The starting design is a 93-residue minibinder directed at methionine-tRNA ligase from a candidate division WWE3 bacterium, shown here as what may be a single domain. Nothing has been tested in an assay: the structures and all effects on binding are predictions.

Target sequence: MTPITKQKPEIDFEDFSKVEIRVGEIIECDYLEGSEKILKLKVDFGDLGLRQILSGIAKHYSPQELLKKKTLFVLNIKPRKILGYESQGMLFAADNQEGRPVFVVPEQNLHNGAEMI

Starting binder: MSSLSLREAYEGLRRLRRAVEEGDVDASFDIMHEIYVGLKETYPEFAKAVGKFNDMLIDHGLLYIRNEEEKRKFLSLLDEFIDEFKKFVERNQ

Predicted complex (target, then binder):
């Protein structure tokens, strides 16, 4: 696919401030039954508890690679049901030029549940 | 969680086609979830096919909303599956 870069419209700070982004630690990871593309994550957000999050990165990552990884998640996206399971958040990743998702991680160690912005 | 009748699943596939054509990503995932769960126990091979469409939607998520070529490819494959499923429903009436 040839990428076409389109800039999103401007937003007010109030709109951005509605997005809850936090550090989560992946404490369990398995392949999602019924899918070849989705990993099922159990993510520890500290005081906010544990969440199940589904992510379409199985093509590039094995479950073992992700255990104990701390990375960024959106917490207040509406839950979604996929193939009999529920996802309660969204993993941040950016595709590199080869289409591999690359995680966004803390530069230094942060506690589980640390909030962005 | 109850199974779907063949007729209910067929109607669900037609709703899925409409949701994809309209670019309604949330509805598309919700409908595929409903059909998959409803067919998983009684018609696992059809449920498996829904899983493949779900995987294609993951790969083409927001992009097919904005990319007409990818949307047409997805709809073409879905139409073939719907036709095959319709024939199966007719044979089992």
């Amino acid at each position: 696919m040839t990428p076409i870069t389109k800039q999103k419209p401007e937003i007010d700070f109030e709109d951005f401030s509605k997005v809850e982004i936090r550090v989560g630690e992946i404490i369990e990871c398995d392949y999602l039954e019924g899918s070849e593309k989705i990993l099922k994550l159990k993510v520890d957000f500290g005081d906010l508890g544990l969440r199940q999050i589904l992510s379409g990165i199985a093509k590039h990552y094995s479950p073992q690679e992700l255990l104990k990884k701390k990375t960024l998640f959106v917490l207040n996206i509406k839950p979604r049901k996929i193939l009999g399971y529920e996802s309660q958040g969204m993993l941040f990743a950016a595709d590199n030029q080869e289409g591999r998702p690359v995680f966004v991680v803390p530069e230094q160690n942060l506690h589980n549940g640390a909030e962005m912005i | 969680m109850s199974s779907l009748s063949l007729r209910e699943a067929y109607e669900g596939l037609r709703r899925l086609r409409r949701a994809v054509e309209e670019g309604d990503v949330d509805a598309s995932f919700d409908i595929m979830h409903e059909i998959y769960v409803g067919l998983k126990e009684t018609y696992p091979e059809f449920a498996k096919a829904v899983g493949k469409f779900n995987d294609m939607l993951i790969d083409h998520g927001l992009l097919y909303i904005r990319n007409e070529e990818e949307k047409r490819k997805f709809l073409s494959l879905l139409d073939e599956f719907i036709d095959e499923f319709k024939k199966f429903v007719e044979r089992n009436q």

The binder rests on its second and third helices. From helix 2, D26 forms a salt bridge with target R80, and F29 lies against the same arginine. H33 meets target K81 and G84, Y36 touches target G34 and L83, and K40 pairs with target E33. From helix 3, N54 contacts target L83, D55 hydrogen bonds to target S35 and the backbone of target E36, I58 sits on target I38, and D59 pairs with target K37.

Each variant is compared with the baseline, the best design up to that point. Residues belong to the binder unless identified as the target's.

## Variant 1: positions 33 and 40

Q: What is the predicted consequence of H33->Q/K40->G for target engagement?

A: Probably much weaker engagement. Glutamine keeps the histidine's contacts with target K81 and G84 and adds a hydrogen bond to the backbone of target L83. Glycine, however, gives up the salt bridge to target E33, and the binder shifts. The lost charge pair or glycine's poor fit in a helix could be responsible, but the two substitutions cannot be separated.

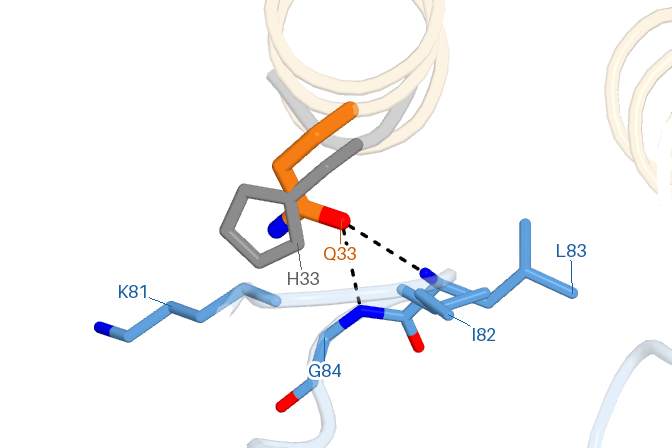
H33->Q beside target K81, I82, L83 and G84, with the old side chain gray, the new one orange and target residues blue. Each close-up shows one of several predicted models, with close polar atoms joined by dashes; the discussion ignores those that don't recur across predictions.

## Variant 2: positions 20 and 54

Q: Would you expect V20->A/N54->M to help the binder engage the target?

A: Yes, it should help. Position 20, in helix 1, has no lasting target contact before or after. Methionine at 54 reaches target I82 as well as L83, a reasonable match for two greasy side chains, and the backbone of loop residue L63 gains a hydrogen bond to target R80. Neither substitution can claim the credit alone, and both enter the baseline.

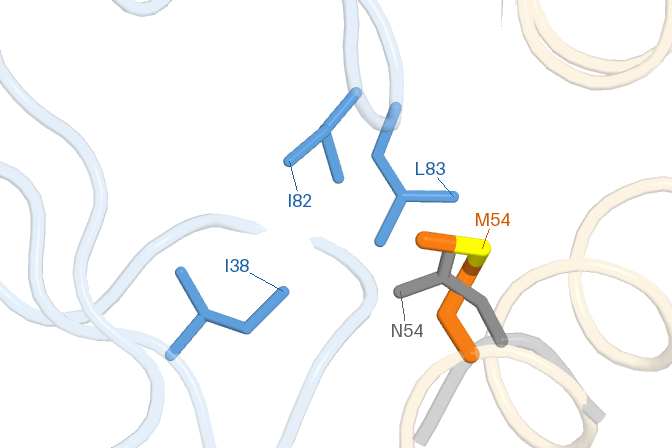
N54->M with target I38, I82 and L83.

## Variant 3: positions 26 and 58

Q: Is D26->R/I58->F predicted to improve on the baseline?

A: No, it is a large step backward. In the baseline, D26 pairs with target K78 and R80. Arginine loses those salt bridges and brings positive charge to a positive patch, though it hydrogen bonds to the backbone of target P79. The bulkier F58 still touches target K37 and G56 but loses target I38. Either change could be costly.

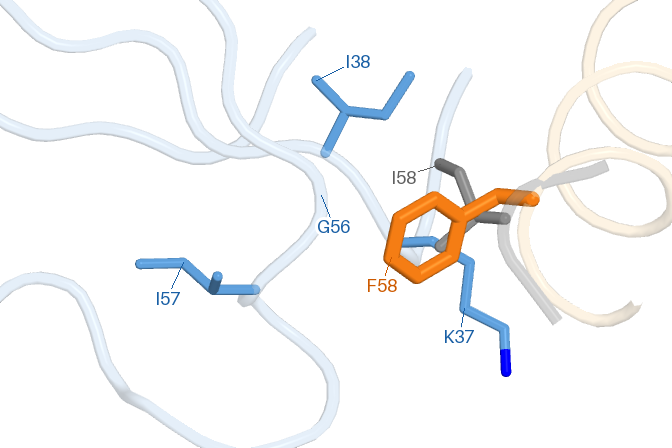
I58->F with target K37, I38, G56 and I57.

## Variant 4: position 58

Q: What is the predicted effect of I58->A on binding?

A: Improvement. Isoleucine rests against target K37, I38 and G56, whereas alanine only grazes them. Its neighbors make up the difference: D59 settles against target K37, L63 against target I38, and Y64 hydrogen bonds to target S87. A smaller side chain may let the end of helix 3 and the following loop seat better. A58 is carried forward.

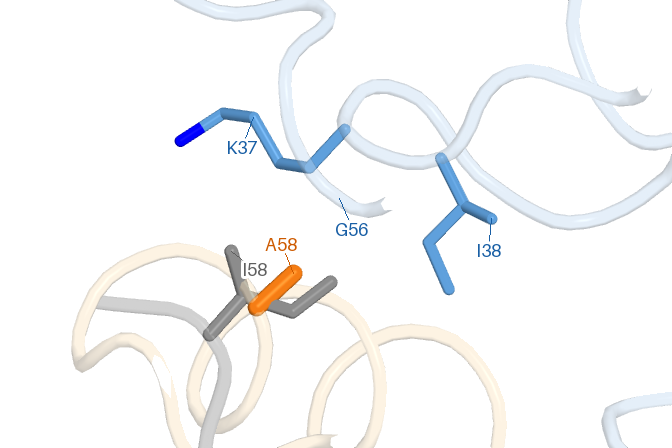
I58->A with target K37, I38 and G56.

## Variant 5: position 29

Q: Suppose F29->H is introduced. Is binding predicted to drop?

A: Yes, it is predicted to drop. Histidine still lies against target R80 and even hydrogen bonds to it. But D26 loses its salt bridge to that arginine, and M54 and L63 lose touch with target I82. Phenylalanine's nonpolar face may hold the arginine in a position that better suits the surrounding contacts.

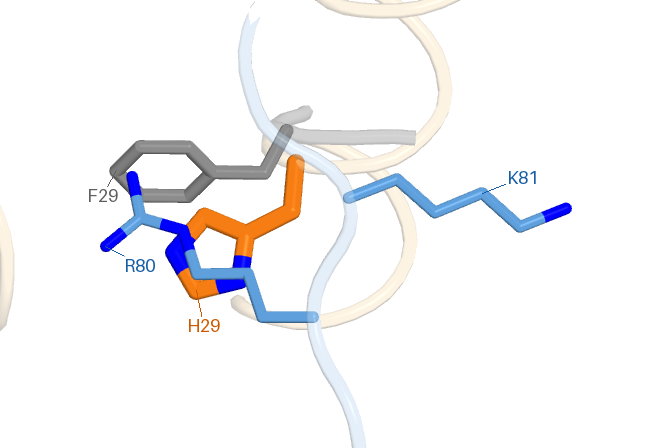
F29->H with target R80 and K81.

## Variant 6: position 54

Q: What is M54->K predicted to do to target engagement?

A: Probably weaken it greatly. Lysine keeps the contact with target L83 but not with target I82. Helix 2 also rearranges its contacts, with F29 leaving target R80 and D26 losing target K78. A likely problem is a positive charge placed among hydrophobic side chains, on a surface already rich in lysine.

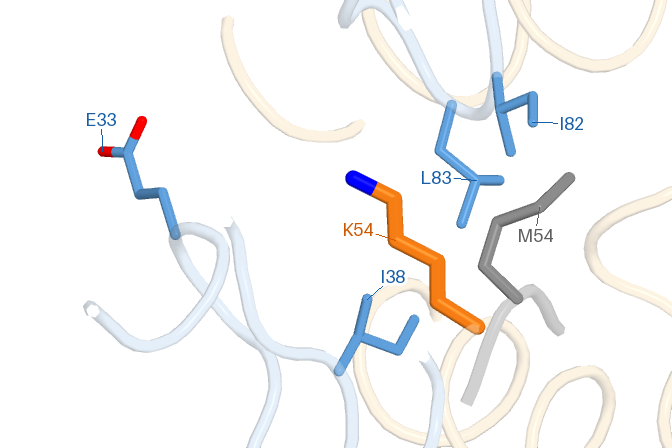
M54->K with target E33, I38, I82 and L83.

## Variant 7: position 59

Q: Would you expect D59->W to help engagement?

A: No, it should hinder it severely. Aspartate sits against target K37 and forms a salt bridge with it. With tryptophan, no reliable bound arrangement emerges, so there are no new contacts to read. Removing the charge and adding a large ring are both plausible causes.

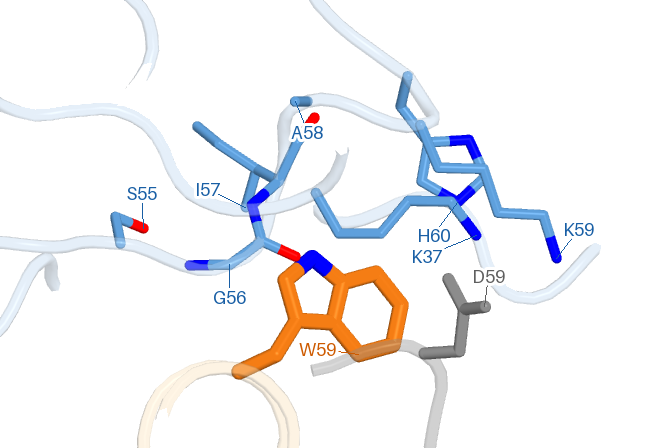
D59->W, overlaid on the baseline's pose, with target K37 and target residues S55 through H60.

## Variant 8: position 50

Q: Is V50->I a predicted improvement on the baseline?

A: No, the two are roughly equal. Valine on helix 3 only brushes target L83, and the slightly larger isoleucine does the same. The extra carbon finds no new contact, and the baseline keeps valine.

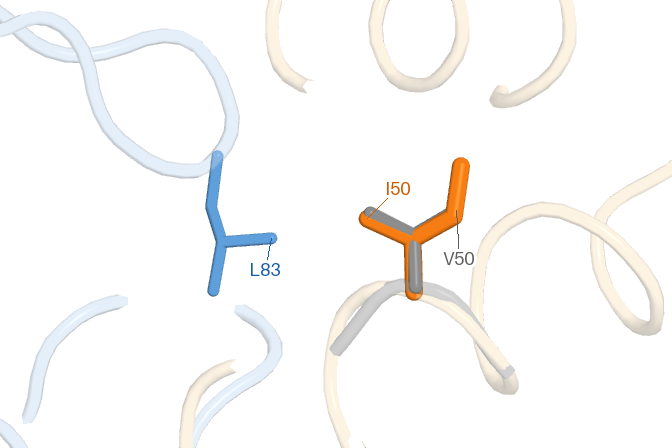
V50->I with target L83.

## Variant 9: position 63

Q: How does predicted binding respond to L63->R?

A: Decline, and a steep one. Leucine nestles against target I38 and I82 while its backbone hydrogen bonds to target R80. Arginine makes only glancing contact with target I77, R80 and M90. The binder moves, breaking the salt bridges from D26 to target K78 and from D59 to target K37. This spot appears to favor a hydrophobic side chain over a long, charged one.

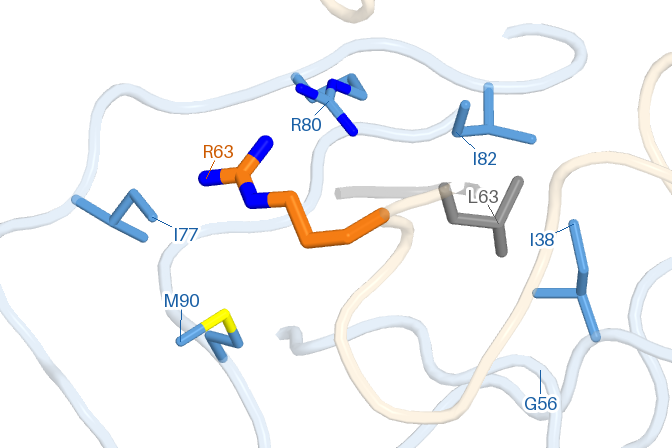
L63->R with target I38, G56, I77, R80, I82 and M90.

## Variant 10: positions 26 and 54

Q: If D26->E/M54->H is introduced, is binding predicted to drop?

A: Yes, sharply. Glutamate preserves the negative charge, yet it loses the salt bridges to target K78 and R80 and only skims the latter. Histidine touches target I38 along with I82 and L83, but the binder shifts and L63 comes off target I38. The longer acid may be poorly placed, or the ring may displace L63; the pair does not tell us which.

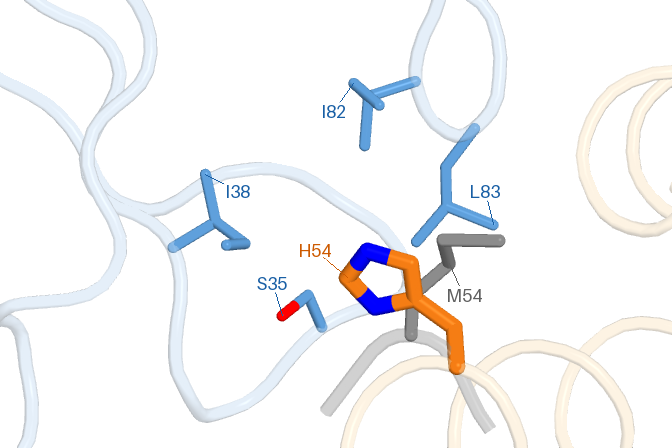
M54->H with target S35, I38, I82 and L83.

## Variant 11: position 54

Q: What consequence is predicted for M54->N?

A: Probably no change in engagement. Restoring the original asparagine keeps the contact with target L83 and drops the one with target I82. That contact therefore looks dispensable in this baseline, which cautions against crediting methionine for the gain in variant 2. It also suggests that lysine's trouble comes from its charge or shape. M54 stays.

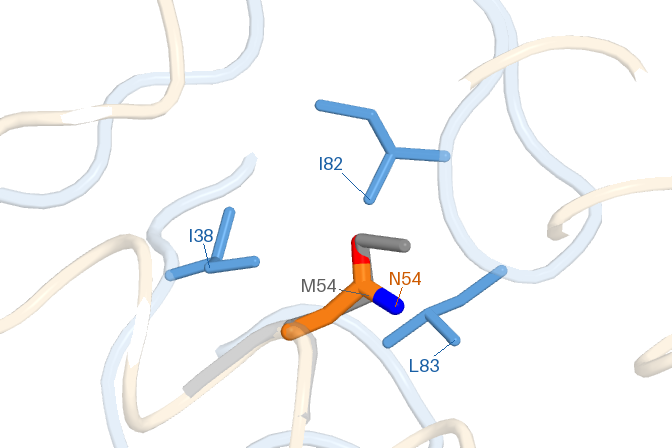
M54->N with target I38, I82 and L83.

## Variant 12: position 51

Q: Would you expect G51->A to help the binder?

A: No, predicted engagement seems unaffected. Glycine lies at the fringe of target G34 and L83, and alanine's methyl group makes firmer contact with the leucine. Alanine also generally suits a helix, but neither feature yields a clear gain, so glycine remains.

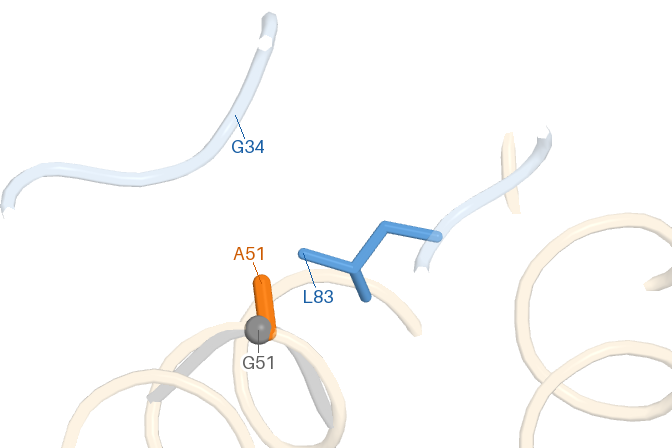
G51->A with target G34 and L83.

## Variant 13: position 58

Q: Is A58->K predicted to beat the baseline?

A: No, it is a major step backward. Alanine sits lightly by target K37, I38 and G56, while the lysine variant has no dependable binding pose. A long, positive side chain next to target K37 could both crowd and repel, consistent with this position favoring something small.

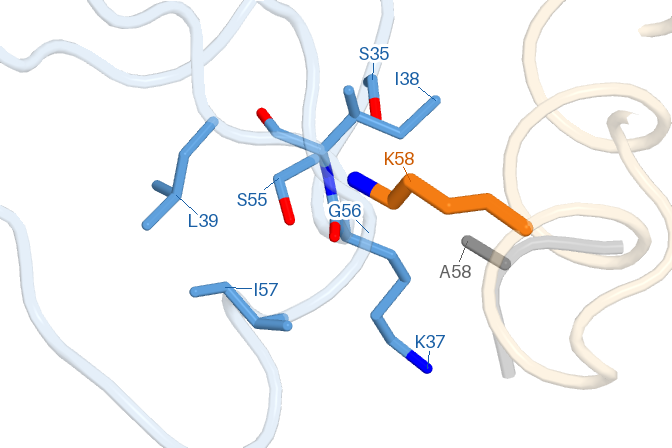
A58->K, overlaid on the baseline's pose, with target S35, K37, I38, L39, S55, G56 and I57.

## Variant 14: position 64

Q: What change in binding is predicted for Y64->E?

A: None. Tyrosine lies against target I77, R80 and M90 and hydrogen bonds to target S87 and the backbone of target G89. Glutamate retains only the contact with target M90. The contacts do not explain why so much can go at so little cost. The baseline keeps Y64.

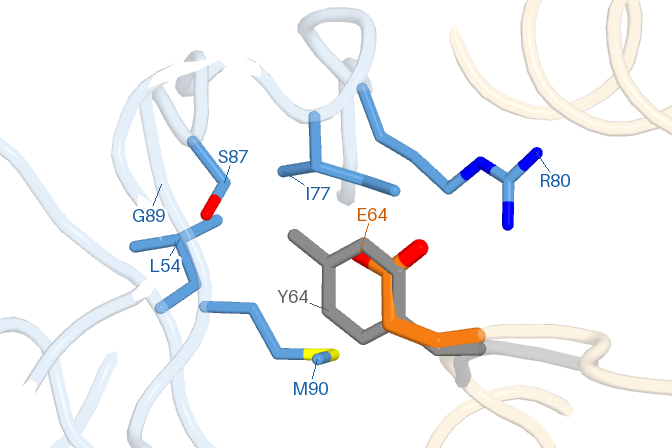
Y64->E with target L54, I77, R80, S87, G89 and M90.

## Variant 15: positions 30 and 64

Q: Assume D30->E/Y64->L is introduced. Is binding predicted to drop?

A: Yes, drastically, with no trustworthy pose remaining. D30 has only a marginal contact with target K81 in the baseline. Leucine cannot make tyrosine's side-chain hydrogen bonds, but the glutamate variant loses those too without evident harm. The cause could be either substitution or their combination.

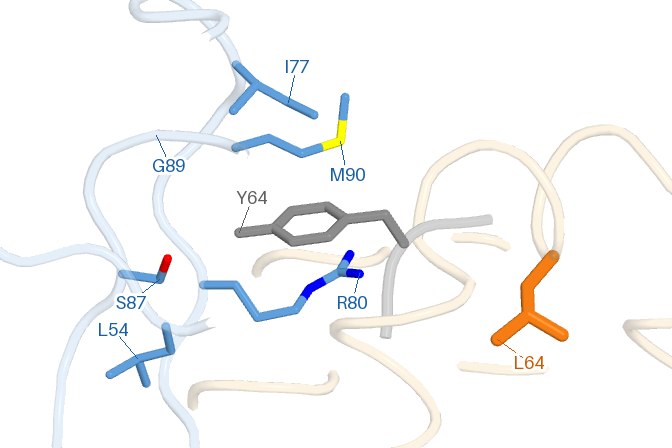
Y64->L, overlaid on the baseline's pose, with target L54, I77, R80, S87, G89 and M90.

## Variant 16: position 33

Q: What does H33->S predict for target engagement?

A: Probably stronger engagement. Serine keeps the contact with target K81 and the hydrogen bond to the backbone of target G84, giving up only the ring's packing against that glycine. A compact hydrogen-bond donor may fit this loop more easily, although no new contact accounts for the gain. S33 joins the baseline.

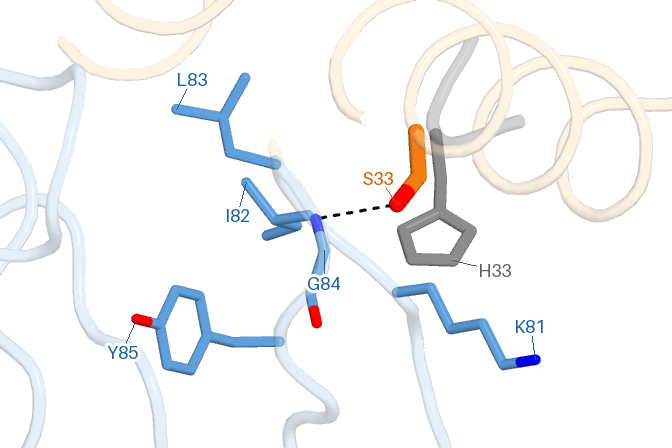
H33->S with target K81, I82, L83, G84 and Y85.

## Variant 17: position 25

Q: Would you expect V25->F to help engagement?

A: No, it is predicted to make little difference. Like valine, phenylalanine at this helix 2 position only grazes target R80. Y64 loses its hydrogen bond to the backbone of target G89, again without apparent cost. Valine is retained.

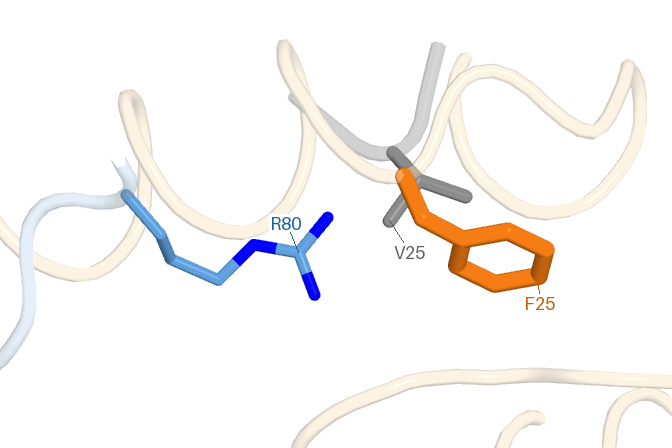
V25->F with target R80.

## Variant 18: positions 25 and 29

Q: Is V25->A/F29->I a predicted improvement on the baseline?

A: No, it is a step backward. Alanine loses valine's faint contact with target R80, and isoleucine only brushes the arginine that phenylalanine lies against. D30 and S33 gain hydrogen bonds to the target backbone, but M54 and L63 both leave target I82. That echoes F29->H and makes position 29 the likelier cause, though V25->A may contribute.

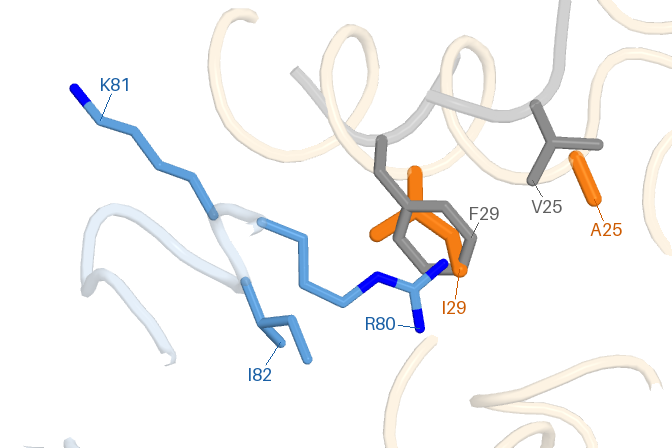
V25->A/F29->I with target R80, K81 and I82.

## What this target favors

The best design is variant 16, which carries V20->A/H33->S/N54->M/I58->A. It has a confidently modelled interface and is predicted to bind far better than the starting design.

Final binder: MSSLSLREAYEGLRRLRRAAEEGDVDASFDIMSEIYVGLKETYPEFAKAVGKFMDMLADHGLLYIRNEEEKRKFLSLLDEFIDEFKKFVERNQ

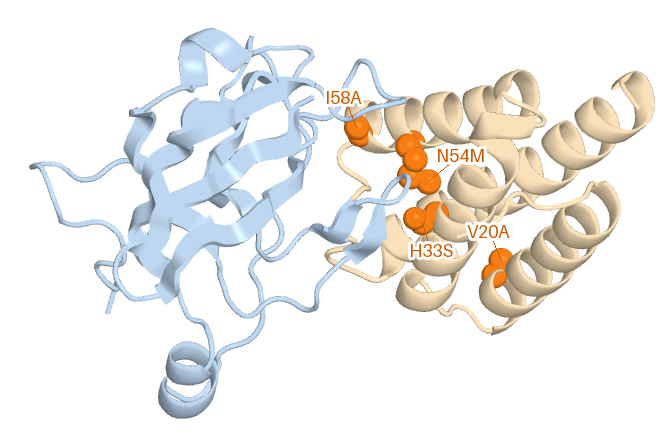
The final complex, with the target pale blue, the binder pale orange and the side chains that differ from the start shown as orange spheres.

The predictions favor a binder that meets the target's positive charges with acids: D26 for target K78 and R80, and D59 for target K37. The case for aspartate at 26 rests on paired substitutions, so it is less certain. Phenylalanine is favored at 29, against target R80, and leucine at 63, against target I38 and I82. D55 hydrogen bonds to the target loop from S35 to K37, and Y36 touches target L83, but neither is varied here.

Small side chains are favored at two sites: serine at 33, which hydrogen bonds to the backbone of target G84, and alanine at 58, beside target I38. Position 54, on target L83, accepts methionine or asparagine. Modest additions of bulk at 25, 50 and 51 bring no predicted benefit, and position 64 tolerates glutamate despite tyrosine's extensive contacts.

Above all, the predictions argue against positive charge at 54, 58 or 63, against large side chains at 58, and against trading the acid at 59 for a bulky ring.